The target is the bacterial molybdopterin synthase sulfur carrier subunit.

Target sequence: MDIRIKLFATLRHGRGKELSISLEQGATPKDAIGMLEIAEKDIAILLINGRDGTLDQPLADGDIVAIFPPVGGG

Starting nanobody, numbered sequentially along the chain: EVQLVESGGGLVQPGRSLTLSCAASGFIMSLGQVGWYRQAPGKQRELVAAILGRIIIYADSVKGRFTISRDNAKNSIYLQMNSLRPEDTALYYCAAKYPEPGAPRYWGQGTQVTVSS

In silico complex, binder last:
Amino acid sequence: MDIRIKLFATLRHGRGKELSISLEQGATPKDAIGMLEIAEKDIAILLINGRDGTLDQPLADGDIVAIFPPVGGG
Amino acid sequence: EVQLVESGGGLVQPGRSLTLSCAASGFIMSLGQVGWYRQAPGKQRELVAAILGRIIIYADSVKGRFTISRDNAKNSIYLQMNSLRPEDTALYYCAAKYPEPGAPRYWGQGTQVTVSS
Repeated sequence: MDIRIKLFATLRHGRGKELSISLEQGATPKDAIGMLEIAEKDIAILLINGRDGTLDQPLADGDIVAIFPPVGGG
Repeated sequence: EVQLVESGGGLVQPGRSLTLSCAASGFIMSLGQVGWYRQAPGKQRELVAAILGRIIIYADSVKGRFTISRDNAKNSIYLQMNSLRPEDTALYYCAAKYPEPGAPRYWGQGTQVTVSS
């Protein structure tokens, strides 16, 4: 199962803007951020195919996961 | 003491292939997050490909052209680089880390890959 990850702002440091991850069937965004070494506290917004998603939500082949960090002050 | 030794870099023409190798001592490749990073002149070091268990990550710019593999019997990882482009020019590093919080990341010395006509 191939998933595309889009990273924004400071999450791009050392990782790039867009990554492709090969995951097991039934994998979740939590598995992806663990491999990318992104702490859950550093995620403010998680979108799956442009819609609000959760870290425990199973992914499907071809899904696009966008991850945004907290902004300063907010 | 952990040592990671890269080899296989060189100067090649665009469109050609190279295979990078990284052999580990003092680190068990099958138990860690292991992979390849690269740093081009004037740029930050960035992830190219990595393996942890059955999970494989590629930078989008190399997917379909590069293949990472692990040989547990030789305690080694490889990067097969096909269809090389000038933008792939960089110093390529082997890196390894056990997945525990706070575990150190170990780095090899790097092997230079230059893609030029």

All structures here were computer models, and the effects on binding were predicted from them rather than measured.

## Variant 1: position 57

The model said that changing the binder's isoleucine 57 to valine, in CDR2, strengthened the interface. The starting design could not be placed reliably on the target, whereas Val57 settled against target Leu19, Ile21 and Met35. Valine is one carbon smaller and probably fitted this hydrophobic patch more easily. This variant became the reference, the design to build on and compare against.

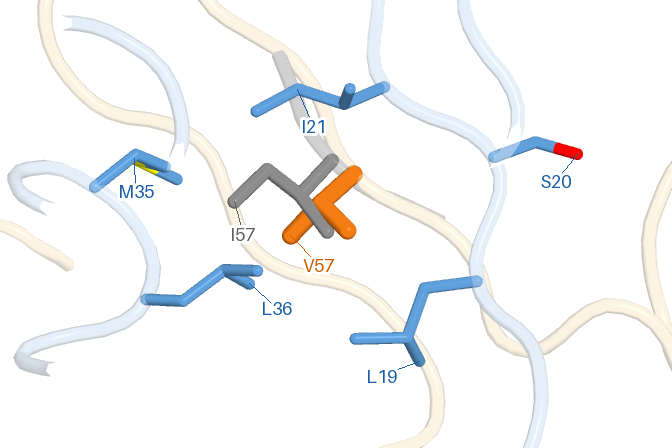
Isoleucine 57 to valine near target Leu19, Ile21 and Met35, with the old side chain gray, the new one orange and target residues blue. The close-ups each come from a single predicted structure, whose polar contacts are dashed; the discussion ignores those that don't recur across predictions.

## Variant 2: position 105

With arginine 105 changed to tyrosine in CDR3, the predicted grip on the target was looser than before. Arg105 had formed a salt bridge with target Glu37, and the variant had no dependable binding pose. A neutral tyrosine cannot replace that charge pairing, which may explain the loss. Arg105 stayed.

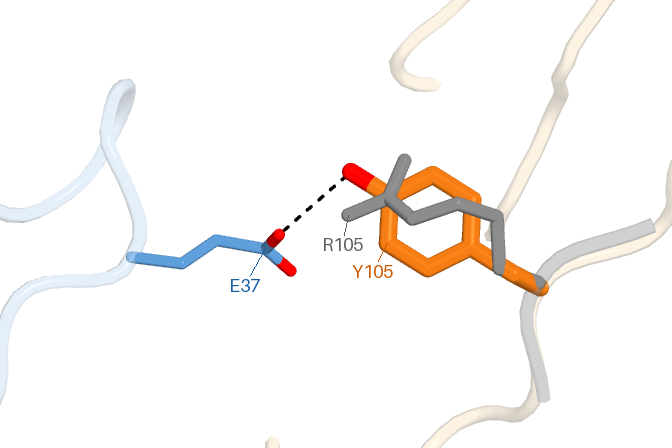
Arginine 105 to tyrosine, with target Glu37.

## Variant 3: positions 50 and 105

Changing alanine 50 to arginine in CDR2 and arginine 105 to tryptophan in CDR3 greatly weakened predicted binding. In the reference, Ala50 grazed target Met35 and Arg105 paired with target Glu37, but the variant's placement was uncertain. Crowding at 50, the missing charge at 105 or both could have been responsible. Neither change was kept.

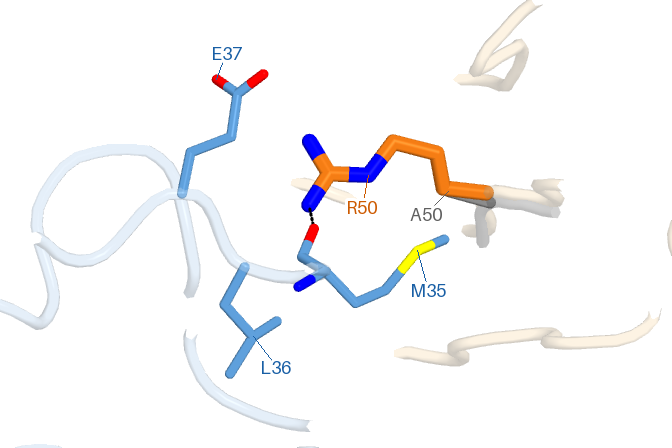
Alanine 50 to arginine beside target Met35, Leu36 and Glu37.

## Variant 4: position 97

Relative to the reference, changing lysine 97 to arginine in CDR3 made the modelled interaction stronger. Both side chains lay against target Glu37 and formed a salt bridge with it, but the binder's Gln33 now also hydrogen-bonded to that glutamate. Arginine's broad guanidinium group may have held the carboxylate where a second partner could reach it. Arg97 joined Val57 in the reference.

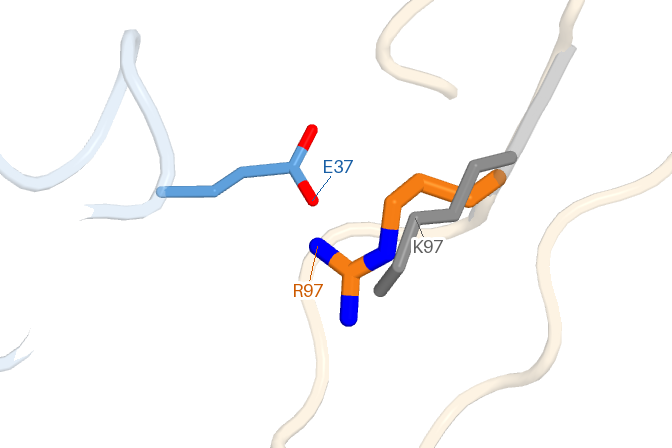
Lysine 97 to arginine, with target Glu37.

## Variant 5: position 55

Changing isoleucine 55 to tryptophan in CDR2 was flagged for a large predicted loss of affinity. Ile55 had rested on target Leu23 and Met35. Tryptophan kept both contacts and reached target Asp31, while the hydrogen bond from binder Gln33 to target Glu37 disappeared. The bulky ring may have shifted the surrounding interface, costing more than the added contact was worth. Ile55 was retained.

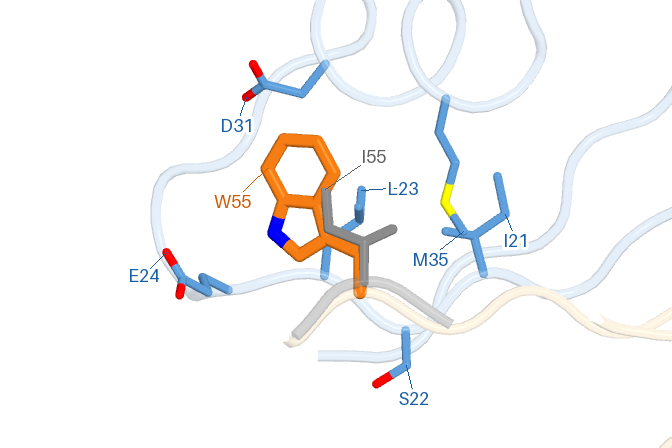
Isoleucine 55 to tryptophan among target residues including Leu23, Asp31 and Met35.

## Variant 6: position 57

According to the model, changing valine 57 to tyrosine severely weakened the interface. Valine's packing against target Leu19, Ile21 and Met35 gave way to a complex with no reliable arrangement. If even isoleucine was too large for this spot, a phenol ring would presumably fit poorly too. The reference kept Val57.

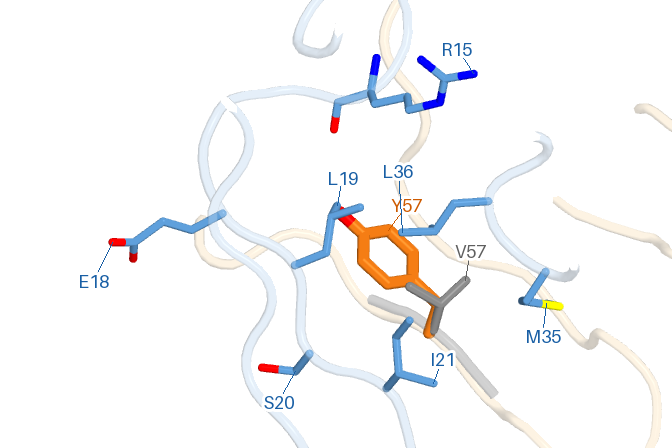
Valine 57 to tyrosine, overlaid on the reference pose near target Leu19, Ile21 and Met35.

## Variant 7: positions 58 and 105

The variant combining tyrosine 58 to proline in CDR2 with arginine 105 to asparagine in CDR3 had a far looser predicted grip. Tyr58 had made a backbone-to-backbone hydrogen bond with Ser20 in a target strand, and Arg105 a salt bridge with target Glu37. No trustworthy pose emerged afterward. Proline lacks a backbone NH and asparagine lacks a charge, so either could have done the damage. Both were dropped.

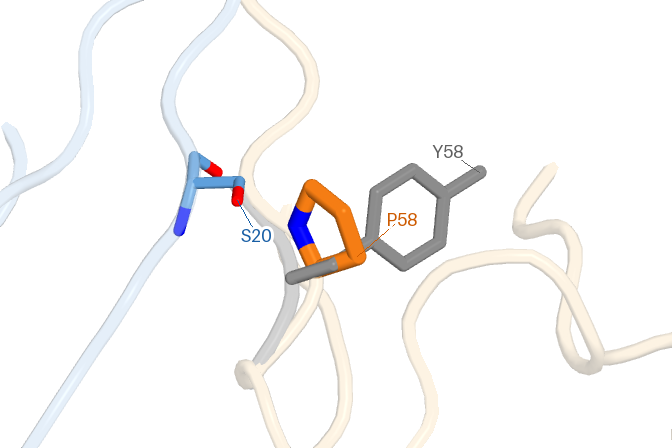
Tyrosine 58 to proline, overlaid on the reference pose beside target Ser20.

## Variant 8: position 52

What changing leucine 52 to proline did to predicted binding was weaken it sharply. This CDR2 leucine had leaned on target Met35, and with proline the model could not settle on a placement. Proline both shortens the hydrophobic side chain and constrains the backbone, so it may have cost packing and loop shape together. Leu52 stayed.

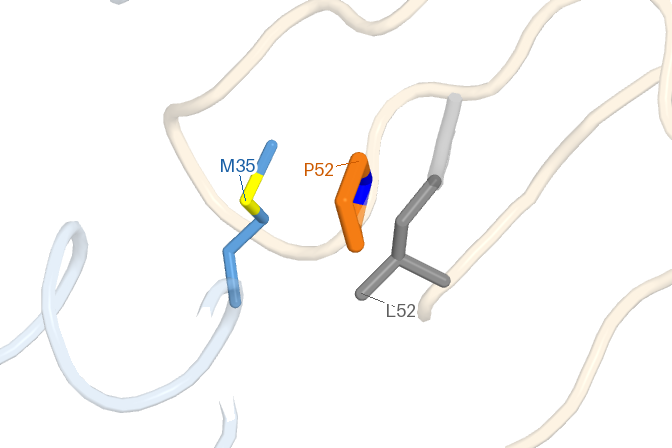
Leucine 52 to proline, with target Met35.

## Variant 9: position 97

Compared with the reference, changing arginine 97 to phenylalanine made the computed interaction far weaker. Arg97 had been salt-bridged to target Glu37, while the variant lacked a convincing pose. A phenyl ring offers a carboxylate neither positive charge nor a conventional hydrogen bond, which suggested that this position needed a polar donor. Arg97 was retained.

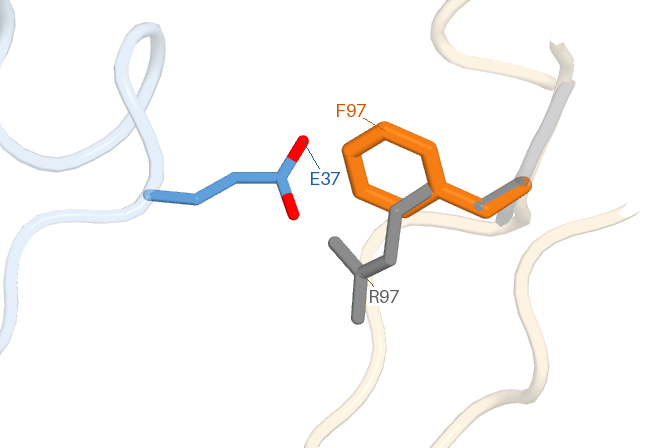
Arginine 97 to phenylalanine, overlaid on the reference pose beside target Glu37.

## Variant 10: position 57

Changing valine 57 to phenylalanine drew a flag for a large expected drop in affinity. Where valine had nestled against target Leu19, Ile21 and Met35, phenylalanine left the binding geometry unresolved. Since it resembles tyrosine without the hydroxyl, ring size looked a likelier problem than polarity. The change was discarded.

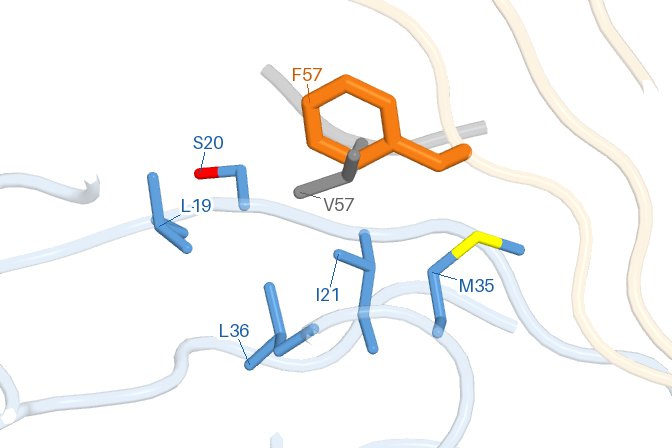
Valine 57 to phenylalanine near target Leu19, Ile21 and Met35.

## Variant 11: position 57

The model indicated that changing valine 57 to methionine greatly weakened the interface. Methionine still contacted target Ile21 and Met35 but traded Leu19 for Leu36, and binder Gln44 gained a contact with target His13. The longer, flexible chain apparently found room only by sitting differently in the patch, so being hydrophobic was not enough. Val57 stayed.

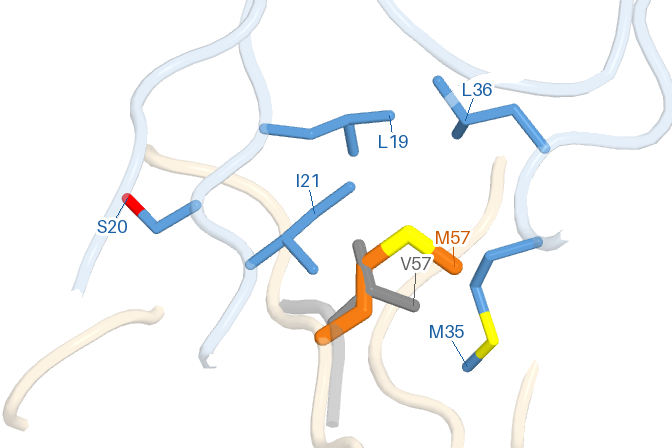
Valine 57 to methionine among target Leu19, Ile21, Met35 and Leu36.

## Variant 12: position 58

After tyrosine 58 was changed to threonine, the modelled grip was looser than before. The backbone hydrogen bond with target Ser20 was present in both designs, so the contacts did not explain the decline. The reference kept Tyr58.

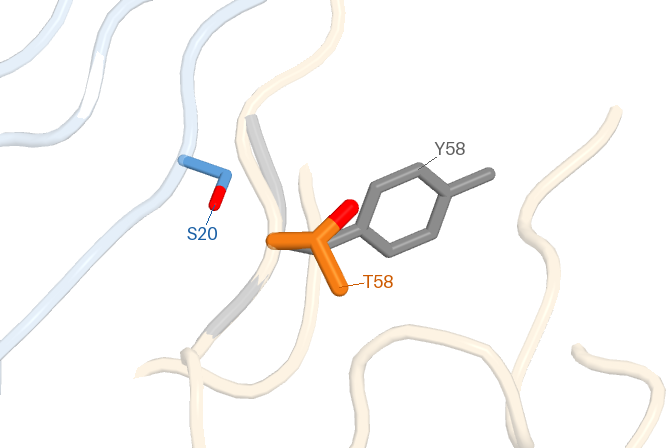
Tyrosine 58 to threonine, with target Ser20.

## Variant 13: position 59

Changing alanine 59 to serine in CDR2 left predicted binding about as it was. Both residues only brushed target Glu18 and Leu19, and the added hydroxyl found no hydrogen-bond partner on the target. Either small side chain seemed acceptable, and Ala59 remained in the reference.

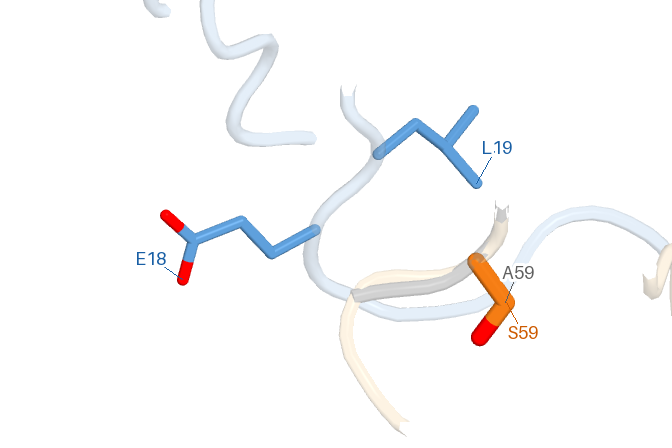
Alanine 59 to serine beside target Glu18 and Leu19.

## Variant 14: positions 33 and 51

Relative to the reference, changing glutamine 33 to arginine in CDR1 and isoleucine 51 to valine in CDR2 made the predicted interaction far stronger. Arg33 preserved glutamine's hydrogen bond to the backbone of target Met35 and its packing against Met35 and Glu37, while the hydrogen bond to Glu37 became a salt bridge. Residue 51 made only glancing contact with target Met35 before and after.

The new charge pair was a plausible explanation, but neither change was tried alone, so the gain belonged to the combination. Both were carried into the reference.

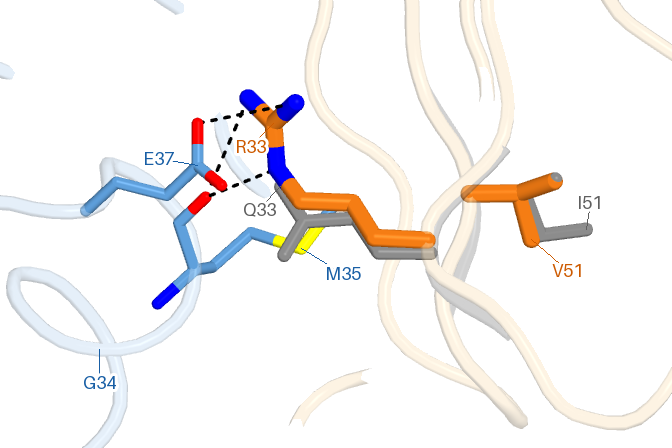
Glutamine 33 to arginine and isoleucine 51 to valine, with target Gly34, Met35 and Glu37.

## Variant 15: positions 50 and 52

Changing alanine 50 to histidine together with leucine 52 to tyrosine was flagged for a steep fall in predicted affinity. Ala50 had skimmed target Met35 and Leu52 had pressed against it, but the variant could not be positioned with confidence. Two rings may have overcrowded this part of CDR2, though their effects could not be separated. Neither was kept.

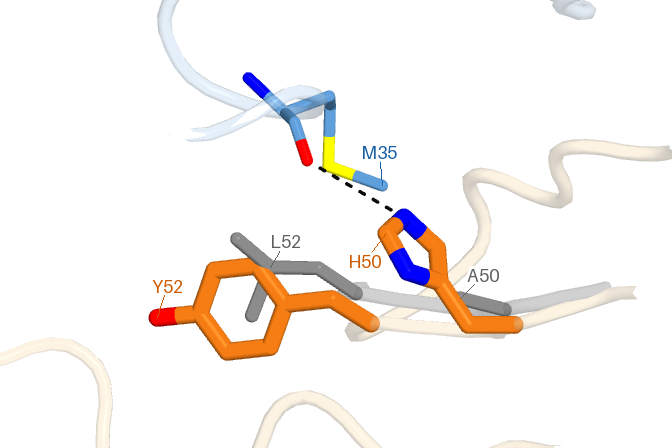
Alanine 50 to histidine and leucine 52 to tyrosine, with target Met35.

## Variant 16: position 56

The model said that changing isoleucine 56 to valine in CDR2 left the interface about as strong as before. Both residues hydrogen-bonded to target Ser22, backbone to backbone. Both are also beta-branched and comfortable in strands, which probably made the swap easy to absorb. The reference retained Ile56.

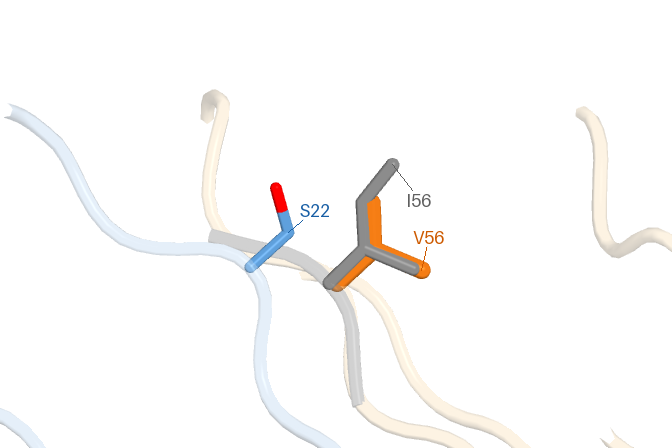
Isoleucine 56 to valine, with target Ser22.

## Variant 17: position 97

With arginine 97 changed to asparagine, the expected grip was not appreciably tighter or looser. The salt bridge to target Glu37 became a hydrogen bond, and binder Arg33 gained a hydrogen bond to the backbone of target Gly34. With Arg33 and Arg105 already supplying positive charge, a neutral donor may have been sufficient at 97. The reference kept Arg97.

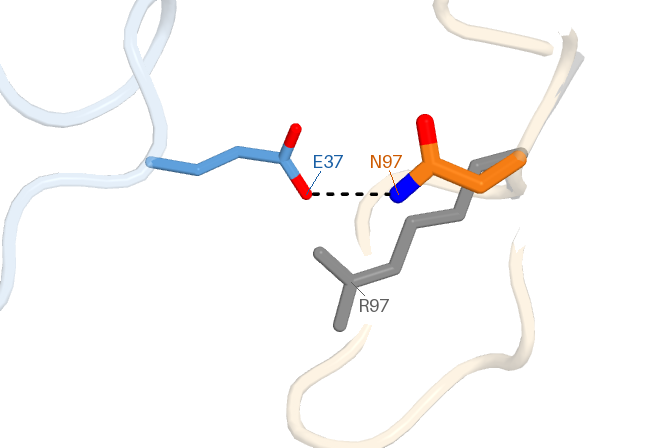
Arginine 97 to asparagine, with target Glu37.

## The resulting design and what the target wants

The best design was variant 14, with far stronger predicted binding than the start. It carried glutamine 33 to arginine, isoleucine 51 to valine, isoleucine 57 to valine and lysine 97 to arginine.

Final sequence: EVQLVESGGGLVQPGRSLTLSCAASGFIMSLGRVGWYRQAPGKQRELVAAVLGRIIVYADSVKGRFTISRDNAKNSIYLQMNSLRPEDTALYYCAARYPEPGAPRYWGQGTQVTVSS

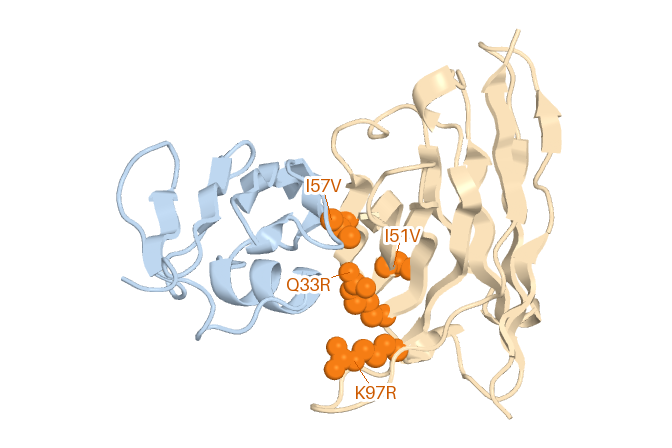
The whole final complex, with the target pale blue, the binder pale orange and the side chains that differ from the start as orange spheres.

The predictions favored positive charge around target Glu37, supplied by binder Arg33, Arg97 and Arg105. Position 97 accepted asparagine in a design carrying Arg33, but every variant with an aromatic residue at 97 or 105 fared worse.

On the hydrophobic patch formed by target Leu19, Ile21, Leu23 and Met35, they favored aliphatic side chains of modest size: binder Leu52, Ile55 and especially Val57, which beat every larger residue tried there.

Along the target's strand, the favored design made backbone hydrogen bonds from binder Ile56, Tyr58 and Asp60 to target Ser22, Ser20 and Glu18, respectively. Valine served as well at 56, while tyrosine outdid threonine at 58. The framework also contributed contacts, including salt bridges from binder Asp60 to target Arg4 and binder Lys63 to target Asp2, though no variant tested their importance.

The predictions argued against extra bulk at binder positions 55 and 57 and against proline at 52. Large residues at 50, tyrosine at 52 and proline at 58 also looked worth avoiding, although that evidence came only from paired changes.